Changing an antibody against a DUF3850 protein, one step at a time

The target was a DUF3850 domain-containing protein from Eubacteriales: MKLHELKILPKFYEKVTSGEKRFEIRKDDRHFKVGDLIRLSEFDNDYTGRDCLFEIIYKLDGGNYGLEKGYCILSIKPYRTDTYLGLTR

The starting antibody Fv, numbered sequentially along each chain, was: VH: QVQLVESGGGVVQPGRSLRLSCAASGFTVSSYNMHWVRQAPGKGLEWVAIITFVEAKKYYADSVKGRFTISRDNSKNTLHLQMNSLRAEDTAIYYCARETNLVIRGTTAYMIDVWGQGTTVTVSS VL: QSVLTQPPSVSEAPRQRVTISCSGSSSNSRHESLNWYQQFPGKAPKLLIYYYDIRPSGVSDRFSGSKSGTSASLAISGLQSEDEAYYYCAAIHSIEGYVVFGGGTKLTVL

Here is the predicted structure of the unmutated complex.
Amino acid sequence: MKLHELKILPKFYEKVTSGEKRFEIRKDDRHFKVGDLIRLSEFDNDYTGRDCLFEIIYKLDGGNYGLEKGYCILSIKPYRTDTYLGLTR
Amino acid sequence: QVQLVESGGGVVQPGRSLRLSCAASGFTVSSYNMHWVRQAPGKGLEWVAIITFVEAKKYYADSVKGRFTISRDNSKNTLHLQMNSLRAEDTAIYYCARETNLVIRGTTAYMIDVWGQGTTVTVSS
Amino acid sequence: QSVLTQPPSVSEAPRQRVTISCSGSSSNSRHESLNWYQQFPGKAPKLLIYYYDIRPSGVSDRFSGSKSGTSASLAISGLQSEDEAYYYCAAIHSIEGYVVFGGGTKLTVL
């Protein structure tokens, strides 16, 4: 399991945190793997201070379906841990 | 139930070494960021070290960097702190602490949610 | 820059309300989470408020947190003698890999 640090534009940040956008298209220069984590940090000429953790649950490699070789599509879901704070038992 | 129990504290001379242990129950240590936090007599809380669950990355307070090593033993479900070149200012109660995270209002938030009861280290000639 | 400043002590009469401030700068922090801890003498700290204003299960609604700019506050209403303790704010900077504690505030119920 690795953690990848990535920037994201504010308009896309809103979409991924709302659950409307459940994927990322990225150049596969980080060797993304299913089970890895991504921290998407909102960035607009500088970091806004918002970020969220996501888990990669599926990876489609480029070279097919109109996706350029060397790119990938990552299916992501929000990452959460269990806690006794009364949120998960 | 979730519990942390520290051990290995004691009285040692300056320049000596000590190894602290923290036994975790009710959760898997390797699934959480784990911390050591200390408190000198009559003083406030001071963060010492973290080991991250992702990639087991280790970070230290400047006051202990190069002298202390945090580690975990996944087979025993324990956290450890190796303290070398001990100084009088290292005298404190040492707490083992678990960090968790949640998504709150569009961002991931982090908190220490479980503490042990501490083990006392006294560095004295 | 990651210094959290708290008053060393606060005091108030029973049944009244007290606030404890936590001031700090995190101008370059990209991942700061501020929390509050309660500590009785001889005991381990206990999580009291997480992420500025959320109470964990089992914490009385007499405790509340708030944020204004770079400052956070802990409020305790309906003060009781059992509220006498030390209170710490703490910021977790998970990208930088460290935690900062405020200096702590001793609460005395008069």

Nothing here was measured, and every structure and outcome came from a prediction model.

Step 1 made the heavy-chain change T100I, and predicted binding was essentially unchanged. The threonine, in CDR-H3, had hydrogen-bonded to target T81 and rested against T83. Isoleucine has no hydroxyl to offer and leaned on target L85 instead, while heavy-chain Y32 and N101 gained contacts with target T81. The gains may have offset the losses. The starting design remained the reference.

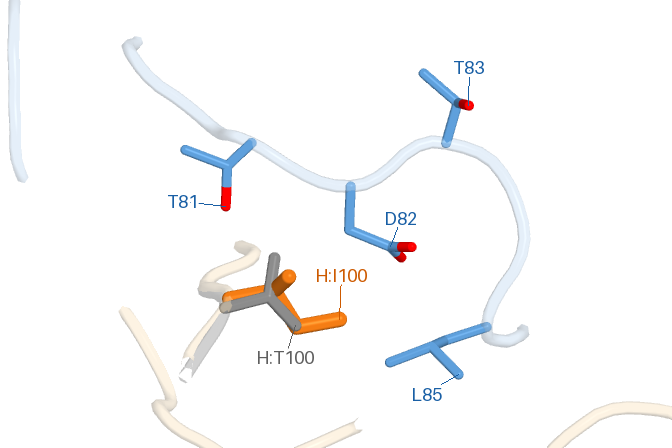
Heavy-chain T100I near target T81, T83 and L85, with the old side chain gray, the new one orange and target residues blue. The close-ups each come from a single predicted structure, whose polar contacts are dashed; only those that persist from model to model count as bonds in the text.

Step 2, heavy-chain T100S + T108D, ranked far lower. The model could not place this variant reliably, so its contacts offered no explanation. In the reference, heavy-chain T108 hydrogen-bonded to the backbone of target D51 and L53. An aspartate so near the acidic D51 might have been repelled, but that is only a guess. Neither change was kept.

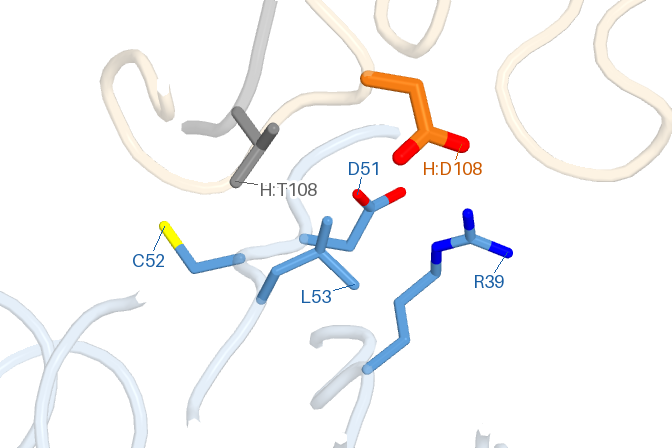
Heavy-chain T108D, laid onto the earlier design's pose, with target R39, D51, C52 and L53.

Step 3, heavy-chain R98N + N101R, was predicted to boost binding. At the base of CDR-H3, R98 had only grazed target T83 and Y84, and asparagine made no lasting contact. Position 101 traded a backbone hydrogen bond to target T81 for contact with L53, a leucine that the long aliphatic stem of arginine could plausibly cover. Heavy-chain Y110 gained a hydrogen bond to target D51, and heavy-chain T108 lost its bond to target L53. Either change could have been responsible, and the pair became the reference.

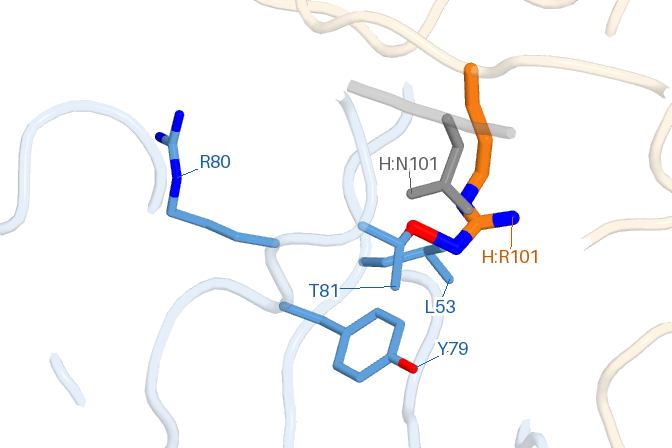
Heavy-chain N101R with target L53, Y79, R80 and T81.

Step 4 tried heavy-chain R101Y + L102T + G106R, and predicted binding was greatly improved. Tyrosine 101 kept the contact with target L53, lay against R80 and T83, and hydrogen-bonded to the backbone of Y79 and R80, while its own backbone paired with T83. A ring tipped with a hydroxyl seemed well suited to this partly greasy, partly polar site. Position 102 exchanged contact with target D82 for a hydrogen bond to the T81 backbone.

Glycine 106 had offered only a backbone hydrogen bond to target Y13. Arginine kept it and reached along the target's helix, adding a salt bridge with E14, hydrogen bonds to T17 and the E14 backbone, and contact with S18. The credit could not be divided, and all three changes entered the reference.

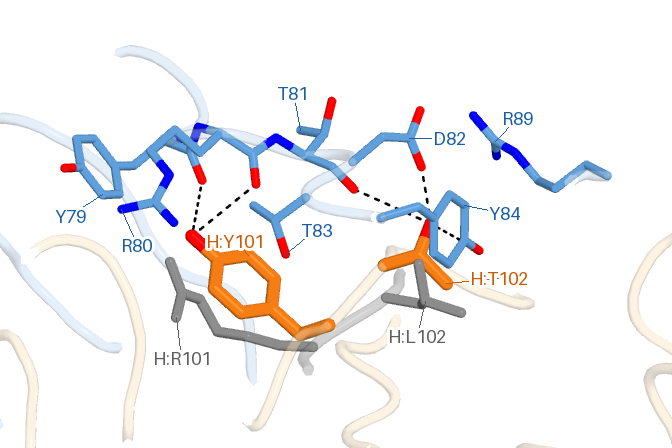
Heavy-chain R101Y + L102T beside the target stretch from Y79 to Y84.

With step 5, heavy-chain V103N + R106H + D113M, the design became much less likely to bind, by the model. V103 had sat against target T81 and paired with its backbone, and asparagine did neither. Histidine 106 still reached target Y13, T17 and S18 but lost the salt bridge with E14. Methionine 113 kept contact with target L87 but lacked the aspartate's hydrogen bonds to the L85 and G86 backbone. Any of these losses could have mattered, and the reference stood.

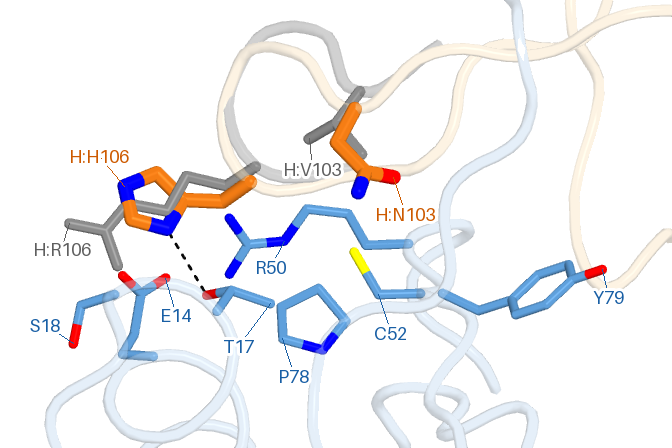
Heavy-chain R106H + V103N with target E14, T17, S18, C52, P78 and Y79.

Step 6, heavy-chain T108M, ranked higher. Methionine gave up the threonine's side-chain hydrogen bond to the target D51 backbone, but kept the backbone pairing with that residue and stretched across D51, C52 and L53. Covering this strand with a flexible, nonpolar side chain was apparently worth more than the lost bond. This design became the reference.

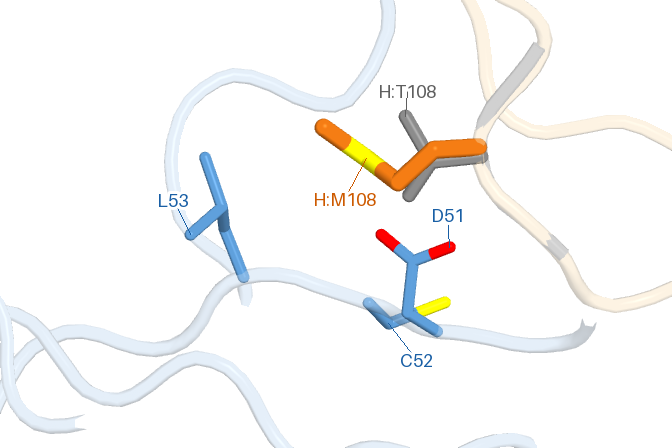
Heavy-chain T108M along target D51, C52 and L53.

Step 7 made heavy-chain V103N alone, and predicted binding was sharply reduced. Valine had nestled against target C52 and T81 and paired with the T81 backbone, whereas asparagine hardly reached either. The site probably needed a compact hydrophobic side chain, and valine's preference for an extended backbone may have helped the pairing. This change could by itself have accounted for the drop in step 5. Valine stayed.

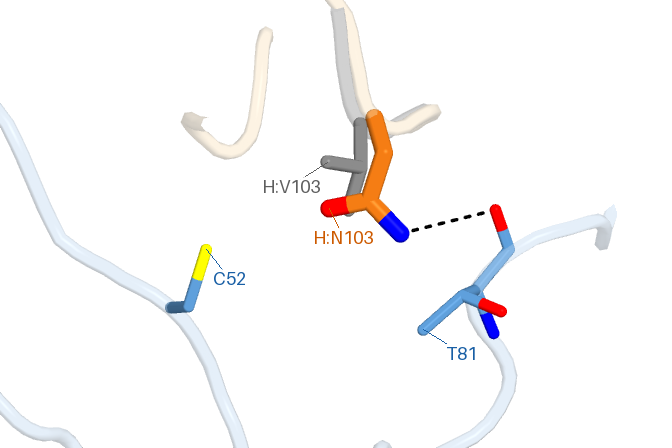
Heavy-chain V103N with target C52 and T81.

Step 8, heavy-chain T107I + Y110D, ranked far worse. Isoleucine 107 still lay against target R50 but could not make the threonine's hydrogen bond to the D51 backbone. Aspartate 110 lost the tyrosine's hydrogen bond to target D51 and brought a like charge into its neighborhood. Heavy-chain T100 and Y101 also lost contacts with target T83, suggesting a wider shift of the loop. Both changes were discarded.

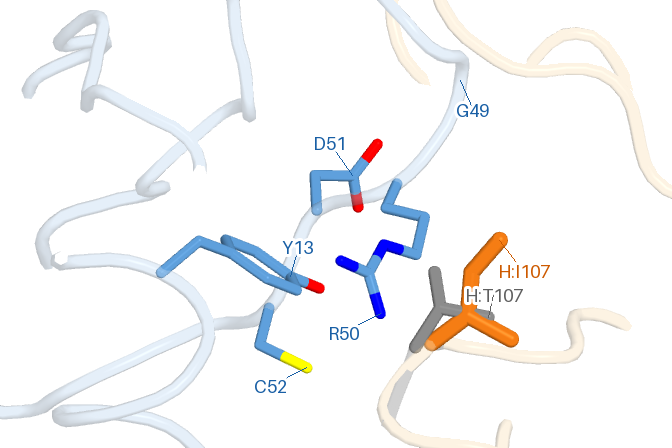
Heavy-chain T107I with target Y13, R50 and D51.

Step 9, heavy-chain F27I + V103N, was predicted to diminish binding severely. In CDR-H1, F27 had touched target L85, and the smaller isoleucine did not hold that contact. Asparagine 103 again lost the backbone pairing with target T81. Since V103N had caused a large drop alone, the result said little about position 27. The reference was retained.

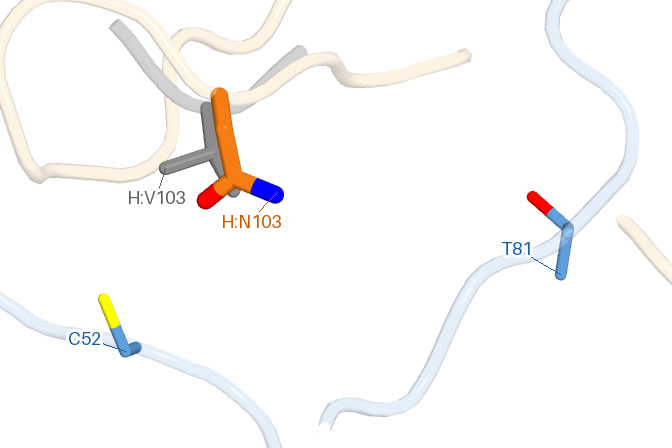
Heavy-chain V103N beside target C52 and T81.

In step 10, heavy-chain Y32L ranked much lower. This CDR-H1 tyrosine had rested on target L85, while leucine left it and only brushed R80 and T83. Heavy-chain T100 lost its contacts with target T83 and Y84, and heavy-chain Y101 lost its backbone pairing with target T83. Being hydrophobic was evidently not enough, and the ring may have supported the neighboring CDR-H3 as well. Tyrosine was kept.

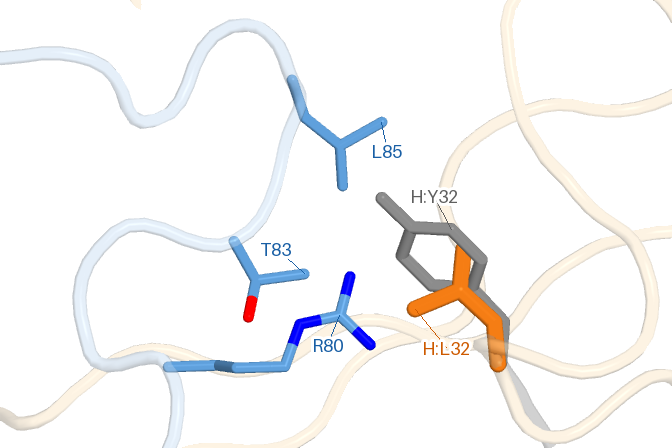
Heavy-chain Y32L with target R80, T83 and L85.

Step 11 combined heavy-chain Y32T + R106K + V114R, leaving the design far less likely to bind, by the model. Threonine 32 and arginine 114 both gave up contact with target L85, stripping away part of its hydrophobic cover. Lysine 106 preserved the salt bridge with target E14 but lost the E14 backbone bond and the contact with S18. Given step 10, the missing ring at position 32 was a likely contributor, though not an isolated one. None was carried forward.

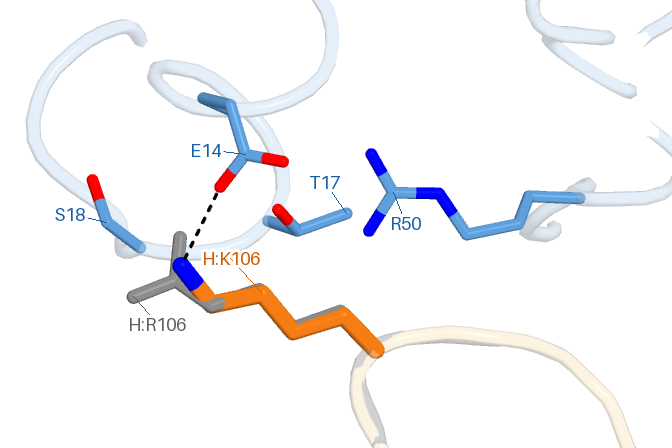
Heavy-chain R106K with target E14, T17 and S18.

Step 12 was heavy-chain T107Y, and predicted binding was strongly reduced. Like isoleucine earlier, tyrosine stayed against target R50 but lost the hydrogen bond to the D51 backbone. Heavy-chain M108 also lost its backbone pairing with target D51. Both replacements fit the idea that a short side chain, with its hydroxyl near the backbone, held the loop against this strand. Threonine remained.

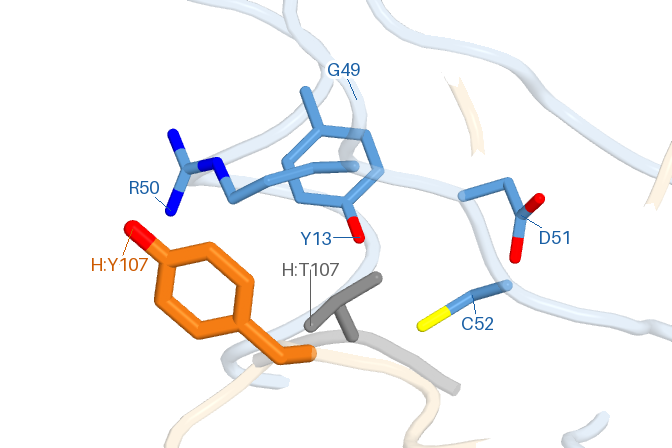
Heavy-chain T107Y with target Y13, R50 and D51.

Step 13, heavy-chain Y32T + Y101Q, ranked far lower. Position 32 again let go of target L85. Glutamine 101 replaced the tyrosine's network across target L53, Y79, R80 and T83 with just a backbone pairing to D82, and heavy-chain V103 came unpaired from target T81. The loop appeared to have slipped, though either lost ring could have caused that. The reference stood.

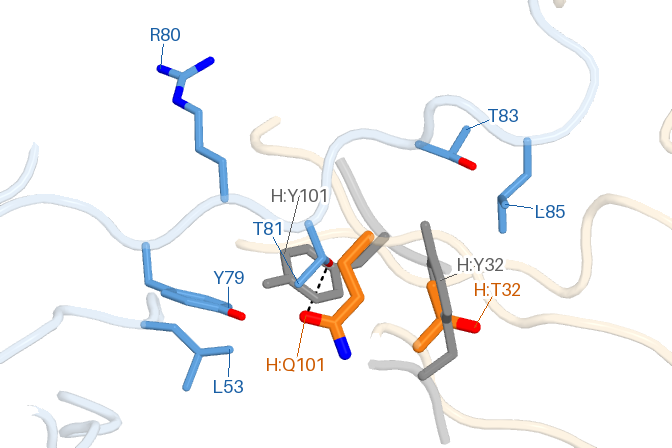
Heavy-chain Y101Q + Y32T with target L53, Y79, R80, T83 and L85.

Step 14, heavy-chain F27I + S31G, was predicted to diminish binding. Glycine 31 kept the backbone hydrogen bond to target R80, which needs no side chain, while isoleucine 27 again lost target L85. That made position 27 the more visible suspect, although glycine might also have loosened CDR-H1. The pair was dropped.

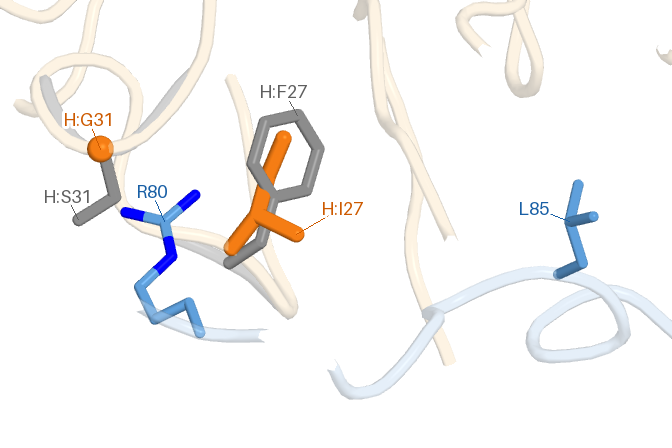
Heavy-chain S31G + F27I with target R80 and L85.

Step 15 joined heavy-chain V54A + Y110F with light-chain R30T, and it ranked much worse. In CDR-H2, V54 had covered target M1, K2 and L3, whereas alanine only skimmed M1. Phenylalanine 110 lacked the hydroxyl that had bonded to target D51. In CDR-L1, threonine 30 lost the arginine's salt bridge with target E5 and its contact with Y47. With separate patches disturbed together, no single change could be blamed, and none was kept.

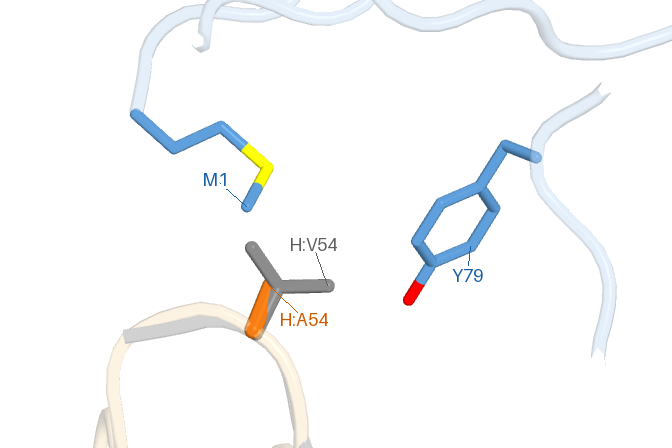
Heavy-chain V54A near target M1 and Y79, with the old binder laid onto the new pose.

The best design overall came from step 6 and carried heavy-chain R98N + N101Y + L102T + G106R + T108M. It ranked far higher than the start, with a confidently predicted interface.

Its sequence was: VH: QVQLVESGGGVVQPGRSLRLSCAASGFTVSSYNMHWVRQAPGKGLEWVAIITFVEAKKYYADSVKGRFTISRDNSKNTLHLQMNSLRAEDTAIYYCANETYTVIRRTMAYMIDVWGQGTTVTVSS VL: QSVLTQPPSVSEAPRQRVTISCSGSSSNSRHESLNWYQQFPGKAPKLLIYYYDIRPSGVSDRFSGSKSGTSASLAISGLQSEDEAYYYCAAIHSIEGYVVFGGGTKLTVL

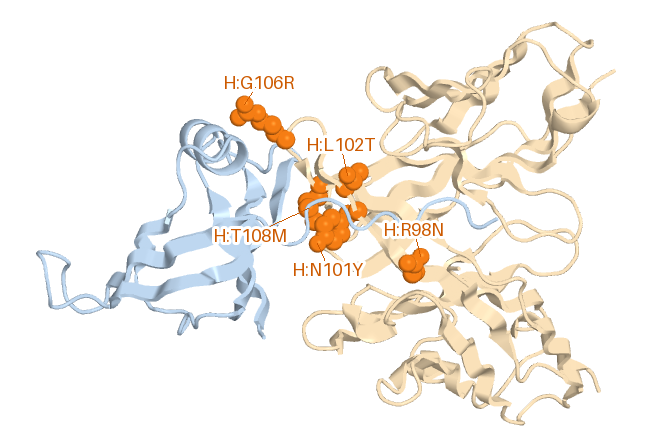
The whole final complex, with the target pale blue, the binder pale orange and side chains that differ from the start as orange spheres.

For this target, the predictions favored a CDR-H3 whose backbone paired with target D51, T81 and T83, with side chains that supported those pairings. Single changes gave the clearest evidence. The heavy chain did best with a compact hydrophobic valine at 103 against target C52 and T81, a small hydroxyl-bearing threonine at 107, a long nonpolar methionine at 108 across target D51 to L53, and an aromatic tyrosine at 32 on target L85. Heavy-chain position 100 tolerated either threonine or isoleucine.

Grouped changes gave less certain support to heavy-chain Y101 between target L53 and T83, heavy-chain R106 at target E14, and the hydroxyl of heavy-chain Y110 at target D51. The same held for hydrophobic cover from heavy-chain F27, V114 and V54, the backbone bonds made by heavy-chain D113, and light-chain R30 at target E5. The predictions argued against asparagine at heavy-chain 103, bulk at 107 and loss of the ring at 32, and more tentatively against acidic side chains near target D51.